Antibody Fv design against a Burkholderiales peroxiredoxin

Target peroxiredoxin sequence (possibly a single domain): MVTATRLGKPYCVEIGNGRSVVRSDTHKDGQGGDAGMRPHELLESALAACVCMSIDLAARRAGVTLPACTADVAVDRLDHETGFDIALRFAAPLSHAQQTLVRDAVQASPVARTLGKPIRVRPATIVSG

Starting Fv: VH: QVQLQESGPGLVKPSETLSLTCTVSGFSVGSAFLHWVRQAPGKGLEWLGVILSKGRTEYNTPFTSRLTISVDTSKNQFSLKLSSVTAADTAVYYCARFRNSSGFHWGQGTLVTVSS VL: EIVLTQSPDFQSVTPKEKVTITCRASQSVFDALHWYQQKPDQSPKLLIKHATTLVSGIPSRFSGSGSGTDFTLTINSLEAEDAATYYCQQSNLFPLTFGQGTKLEIK

A model of the two together, with the target as the first chain:
Amino acid sequence: MVTATRLGKPYCVEIGNGRSVVRSDTHKDGQGGDAGMRPHELLESALAACVCMSIDLAARRAGVTLPACTADVAVDRLDHETGFDIALRFAAPLSHAQQTLVRDAVQASPVARTLGKPIRVRPATIVSG
Amino acid sequence: QVQLQESGPGLVKPSETLSLTCTVSGFSVGSAFLHWVRQAPGKGLEWLGVILSKGRTEYNTPFTSRLTISVDTSKNQFSLKLSSVTAADTAVYYCARFRNSSGFHWGQGTLVTVSS
Amino acid sequence: EIVLTQSPDFQSVTPKEKVTITCRASQSVFDALHWYQQKPDQSPKLLIKHATTLVSGIPSRFSGSGSGTDFTLTINSLEAEDAATYYCQQSNLFPLTFGQGTKLEIK
């Protein structure tokens, strides 16, 4: 569970979970700034981080050594769906077995599975005062 | 509506630098993986490279020393520079957006002729 | 680099015939294989994505099959407008690569 709190001028927020803090910001209608990643970049970041962690976990469980990995994630917002494109770069070529392990790990990533389900944003409860 | 349009000189002299710009609309250049592909007259398609997030690039092996792909987010454009061109670089050049969900979405292409 | 080899390079066909084009990858690309149609002086047009998925708006006479290293594009009753060059393309590994193309002509 995280809490976002508006800071000073539009649109910067501070987001925390009691242990770690990050900032998010954006530019809109001539206001805002670059004090942190945009909300959709945080969504991209959640998937990128989870994919990297899932690959490391799969490799450890299989006793397989993998070259260093970098993940690039871009969100693709279409009229009828939202997609995520993932590009993985490894410091050295992968064998077929390593490619299979990596592809399976990406598919099994908890964040990837969450984003692959129907998502409902339920109405907010408002509390005054 | 997503559109990509190539622009630049149609004629480049040997040993000079080929320079093209792709202007995009319907999406931000900073939000997609953007590619250059070329096609020599009467030949097949050849992937040149891609620019990813934060200016990270991957180039096809024959072009690693001559190719630069860059992005200008303020103009919603990305560009190609290919140095030290020869007649073998004569081709139609396409800018394109690739998505694993839909493959390449292509620009119209622009012919660049390398000739004295 | 993953080399994609198409067969045949060229085929002359009559309308209503069934046409089969194959694409062989030098190593597995899983299902990351796509098919494009390109008519003279036009940009390529996506027909099939991920080996088997027909793109919205593409006629149902087009279909794709295969996985791993061997893939097939099928046109189940060729129409005159299908005269074009067809390319397979893989997105499993950079550099992204294309097959050499298959040119279909109407006789």

The site spanned a strand surface bearing Asp72, Ala74, Asp76, Asp85, Ala87 and Arg89, and a helix bearing His96, Gln99, Thr100 and Arg103. In the starting design the heavy chain faced the strands and the light chain mostly faced the helix. Antibody residues carry the prefix H: (heavy) or L: (light), and target residues carry none. Numbering runs sequentially along each chain, without an antibody numbering scheme.

Every structure and binding outcome described here was predicted computationally, not measured. A script chose the substitutions and applied them to the working design, the best one found up to that point.

Variant 1. H:p.Ser31Tyr, H:p.Arg56Val and L:p.Leu93His together underperformed the starting design in silico and were dropped. In CDR-H2, H:Arg56 had formed a salt bridge with Asp72 and rested against Thr70, though close to the like charge of Arg89. L:Leu93 had lain against Gln99, while H:Ser31 had only grazed the strands. Valine could not supply the salt bridge, but the variant had no reliable placement on the target, leaving the cause uncertain.

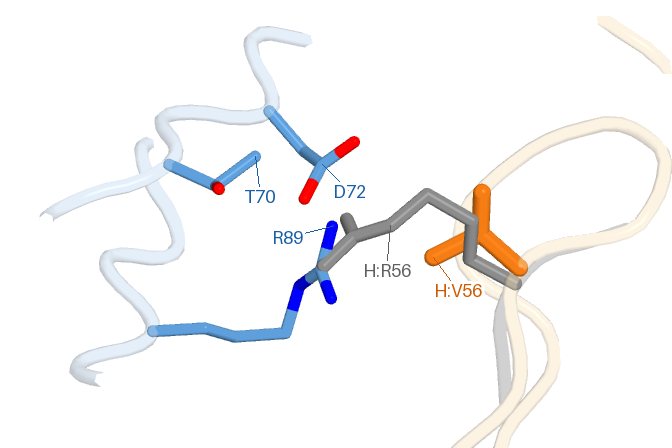
H:p.Arg56Val, with the old side chain in gray, the new one in orange and target Thr70, Asp72 and Arg89 in blue. Here and below, any dashes link polar atoms that lie close in one sampled model; the text follows the consensus of the predictions, so the two can differ.

Variant 2. H:p.Leu52Phe outperformed the starting design in silico and became the working design. Leucine at this CDR-H2 position had contacted only Asp72, whereas phenylalanine also reached Ala87 and Arg89. The broader ring probably covered the strand surface better, enough to outweigh a lost hydrogen bond between H:Ser53 and Asp72.

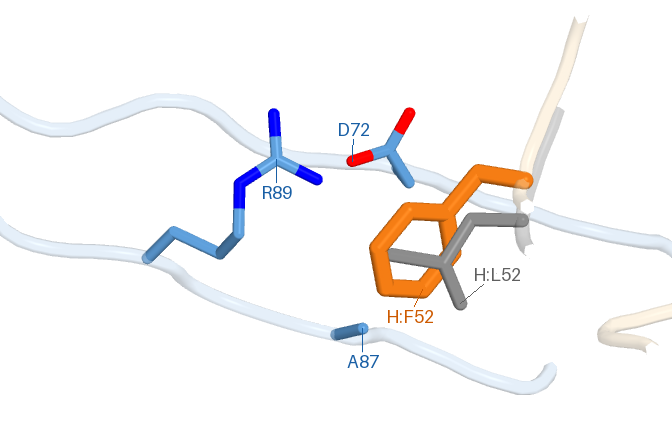
H:p.Leu52Phe beside target Asp72, Ala87 and Arg89.

Variant 3. With H:p.Phe33Leu, H:p.Glu58Trp and L:p.Ser28Thr, the Fv underperformed the working design by a wide margin and was discarded. H:Phe33 in CDR-H1 had covered Asp72, Val73, Ala74, Asp85 and Ala87, and H:Glu58 had paired with Arg89. L:Ser28 had merely brushed the helix. No dependable complex emerged, so loss of the ring and loss of the charge pair were only plausible explanations.

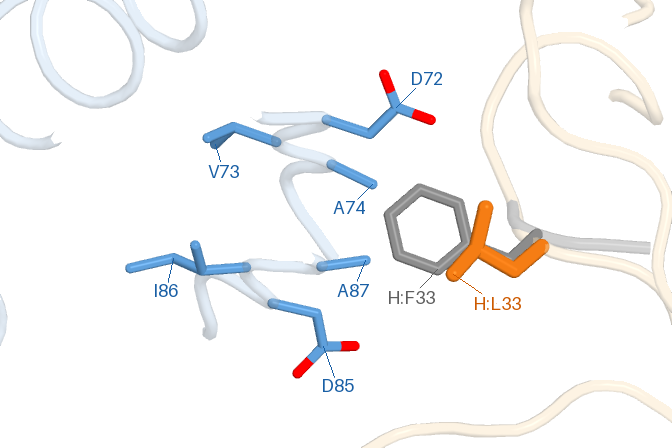
H:p.Phe33Leu with target Asp72, Val73, Ala74, Asp85 and Ala87.

Variant 4. The combination of H:p.Phe52Gln, L:p.Ser28Leu and L:p.Asn92Glu greatly underperformed in silico and was not kept. It removed the ring lying over Asp72, Ala87 and Arg89, along with the CDR-L3 amide that had hydrogen-bonded to Gln99 and Arg103. Glutamate might in principle have paired with Arg103, but the modelled arrangement was too uncertain to assign new contacts.

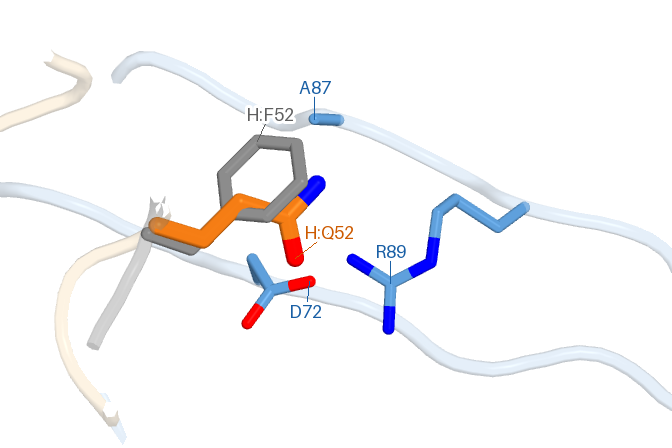
H:p.Phe52Gln, overlaid on the earlier design's pose, with target Asp72, Ala87 and Arg89.

Variant 5. H:p.Ser101Phe, L:p.Ser28Arg and L:p.Phe94Tyr jointly underperformed by a large margin, leaving the working design unchanged. H:Ser101 in CDR-H3 had hydrogen-bonded to Asp76, which a phenylalanine side chain cannot do. L:Phe94 had sat against Ala87, where an added hydroxyl may have been unwelcome. The prediction gave no trustworthy pose in which to check either idea.

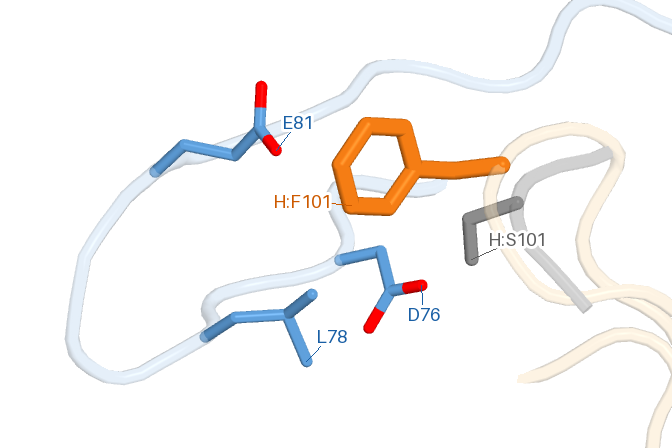
H:p.Ser101Phe near target Asp76, Leu78 and Glu81.

Variant 6. The Fv carrying H:p.Phe52Tyr, H:p.Glu58Trp and H:p.Arg99Lys severely underperformed in silico and was set aside. H:Arg99 had formed salt bridges with Asp76 and Asp85 and a hydrogen bond to the Val75 backbone. Lysine kept the charge but lacked arginine's branched hydrogen-bonding group, and tryptophan removed the acidic partner of Arg89. With the complex unresolved, neither effect could be separated from that of the hydroxyl added to H:Phe52.

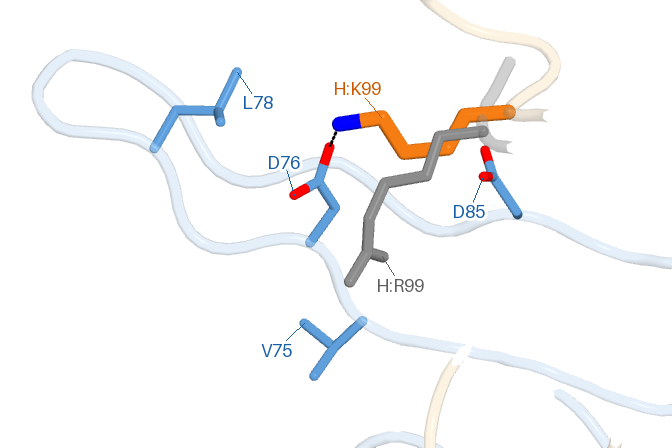
H:p.Arg99Lys with target Val75, Asp76, Leu78 and Asp85.

Variant 7. On its own, L:p.Asn92Leu underperformed the working design, so asparagine stayed. Its amide had hydrogen-bonded to Gln99 and Arg103, whereas leucine only skimmed Arg103, and L:Phe30 also lost its packing against Gln99. Because the side chains are similar in size, the result suggested that this part of the helix favored a polar partner.

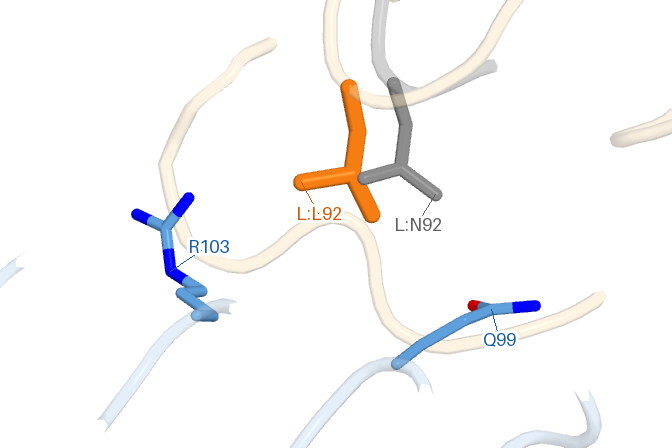
L:p.Asn92Leu beside target Gln99 and Arg103.

Variant 8. H:p.Phe98Tyr, H:p.Asn100Gln and L:p.Leu93Thr together outperformed the working design in silico, and all were carried forward. H:Gln100 kept the backbone hydrogen bond to Asp85 and traded asparagine's side-chain bond for packing against that residue. H:Tyr98 lightly touched Asp85, where phenylalanine had made no lasting contact. The smaller L:Thr93 only grazed Gln99, and H:Glu58 stopped packing against Arg89 but kept its salt bridge. A closer fit around Asp85 may have helped, although no substitution was tested alone.

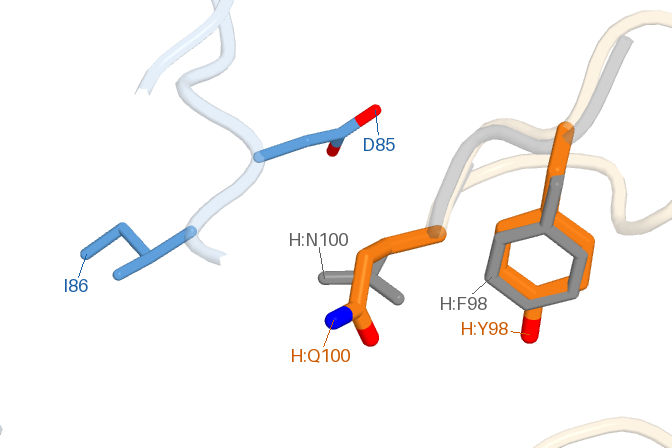
H:p.Asn100Gln and H:p.Phe98Tyr with target Asp85 and Ile86.

Variant 9. Combining H:p.Phe33Asn, H:p.Phe52Leu and L:p.Ser28Phe gave a variant that heavily underperformed the new working design and was rejected. H:Phe33 had spread across the strands, with H:Phe52 joining it over Asp72 and Ala87. Smaller side chains probably left that surface poorly covered, though the Fv could not be placed with confidence and the added light-chain bulk may also have mattered.

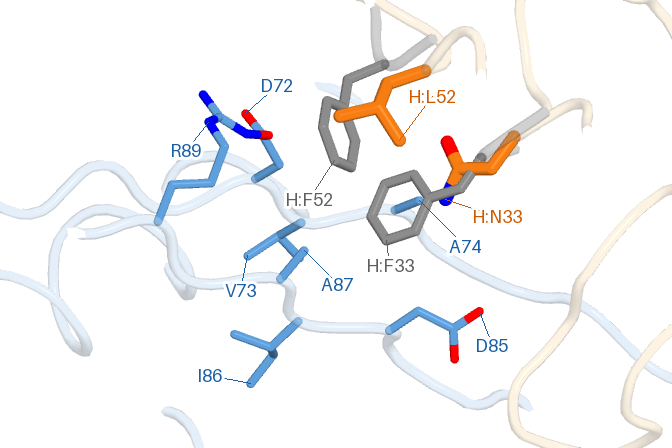
H:p.Phe33Asn and H:p.Phe52Leu with target Asp72, Ala74, Asp85, Ala87 and Arg89.

Variant 10. H:p.Ala32Ser, H:p.Glu58Asn and L:p.Ser28Thr underperformed in silico as a set and were not retained. The neutral H:Asn58 made only glancing contact with Arg89 in place of the salt bridge, and H:Ser32 lost alanine's faint contact with Ala74. L:Thr28 settled against His96, which serine had only brushed. That gain apparently failed to offset the losses, of which the charge pair seemed the more important.

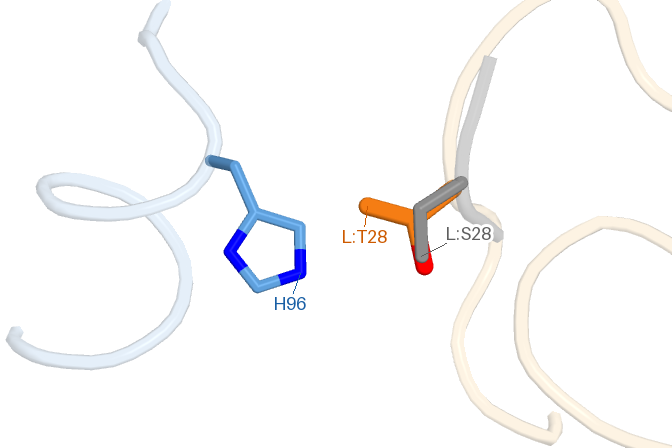
L:p.Ser28Thr beside target His96.

Variant 11. H:p.Thr57Ala performed about level with the working design in silico and was not adopted. Neither threonine nor alanine at this CDR-H2 position made persistent contact with the target, consistent with a side chain that contributed little to the interface.

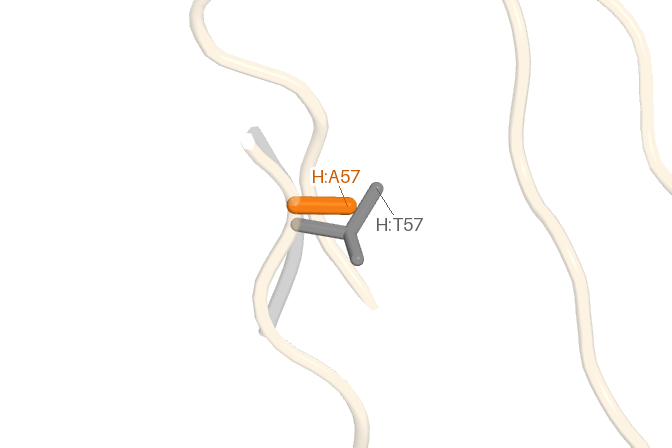
H:p.Thr57Ala, with no target residue near enough to draw.

Variant 12. With H:p.Lys54Ser, H:p.Arg56Gln and H:p.Thr57Ala, the Fv outperformed the working design in silico and replaced it. H:Gln56 hydrogen-bonded to Arg89, giving up arginine's salt bridge with Asp72, while the other substituted positions stayed out of steady contact. H:Glu58 regained its packing against Arg89, although H:Phe33 lost Val73 and H:Phe52 lost Ala87. Less positive charge near Arg89 was a plausible benefit, but the lysine and arginine replacements were not tested separately.

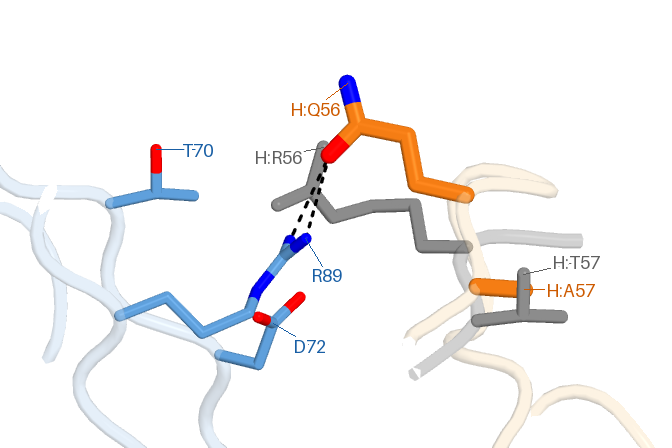
H:p.Arg56Gln and H:p.Thr57Ala with target Thr70, Asp72 and Arg89.

Variant 13. H:p.Gln56Arg, L:p.Ala32Tyr and L:p.Thr52Lys together underperformed by a wide margin and were dropped. The restored arginine lay against the like-charged Arg89, losing glutamine's hydrogen bond. L:Tyr32 newly packed against and hydrogen-bonded to Arg103, but L:Asp31 lost its salt bridge there. L:Lys52, like the threonine before it, made no stable contact. H:Phe52 regained Ala87 and L:Asn92 regained a hydrogen bond to Arg103, so poorer charge pairing seemingly outweighed the added contacts.

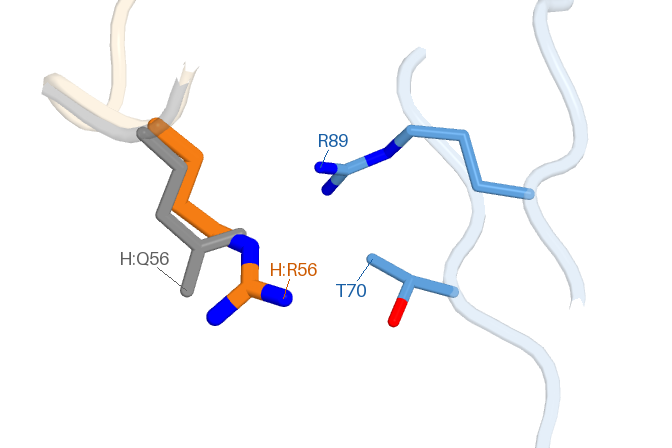
H:p.Gln56Arg beside target Thr70 and Arg89.

Variant 14. The set H:p.Ser31Asn, H:p.Phe52Leu and H:p.Gln56Arg greatly underperformed in silico, and the working design stood. H:Asn31 gained a hydrogen bond to Arg38, but H:Leu52 no longer reached Arg89. H:Arg56 recovered the Asp72 salt bridge while again pressing against Arg89. Elsewhere, H:Phe33 lost its packing against Asp85, as did L:Phe94 against Ala87 and Arg89. Thinner aromatic coverage and charge repulsion probably both contributed.

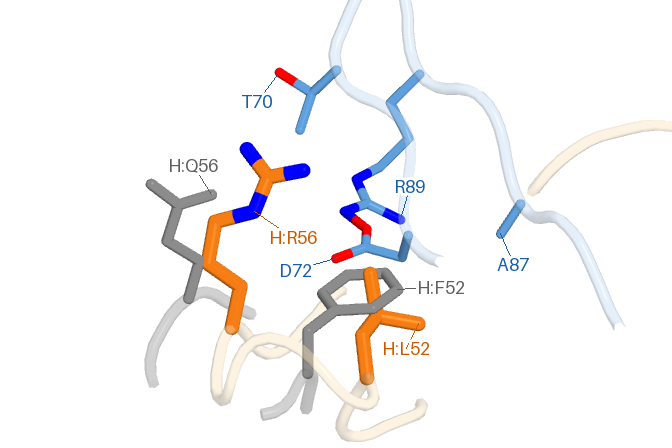
H:p.Phe52Leu and H:p.Gln56Arg with target Thr70, Asp72, Ala87 and Arg89.

The best design overall was variant 12: VH: QVQLQESGPGLVKPSETLSLTCTVSGFSVGSAFLHWVRQAPGKGLEWLGVIFSSGQAEYNTPFTSRLTISVDTSKNQFSLKLSSVTAADTAVYYCARYRQSSGFHWGQGTLVTVSS VL: EIVLTQSPDFQSVTPKEKVTITCRASQSVFDALHWYQQKPDQSPKLLIKHATTLVSGIPSRFSGSGSGTDFTLTINSLEAEDAATYYCQQSNTFPLTFGQGTKLEIK

It carried H:p.Leu52Phe, H:p.Lys54Ser, H:p.Arg56Gln, H:p.Thr57Ala, H:p.Phe98Tyr, H:p.Asn100Gln and L:p.Leu93Thr. It far outperformed the starting design in silico, and its interface was predicted with moderate confidence.

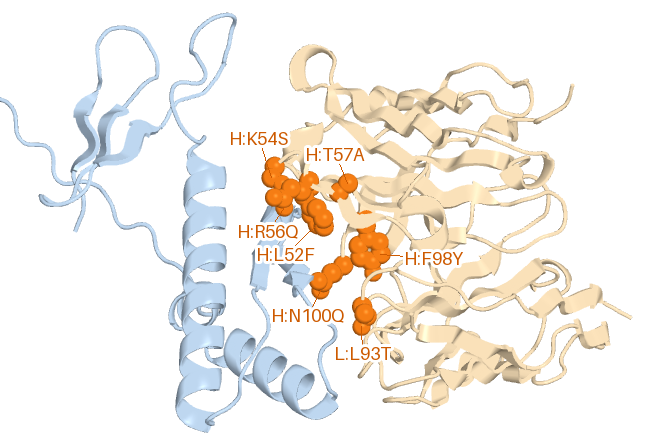
The whole final complex, with the target in pale blue, the Fv in pale orange and side chains that differ from the start as orange spheres.

Against this target, the predictions favored aromatic cover over the strands: H:Phe33 across Asp72, Ala74, Asp85 and Ala87, H:Phe52 on Asp72 and Arg89, and L:Phe94 on Ala87 and Arg89. Around those rings they favored complementary polar groups, with acidic H:Glu58 and neutral H:Gln56 at Arg89, basic H:Arg99 and small H:Ser101 at Asp76, and H:Gln100 at Asp85. The helix was met by the ring of L:Phe30, the acid of L:Asp31 at Arg103 and the amide of L:Asn92 at Gln99.

The predictions disfavored variants that shrank the heavy-chain rings, put positive charge beside Arg89, removed its acidic partner, or replaced hydrogen-bonding side chains at the interface with hydrophobic ones. Among these preferences, only phenylalanine over leucine at H:52 and asparagine over leucine at L:92 were isolated by single substitutions. The rest were inferred from modelled contacts and combined changes.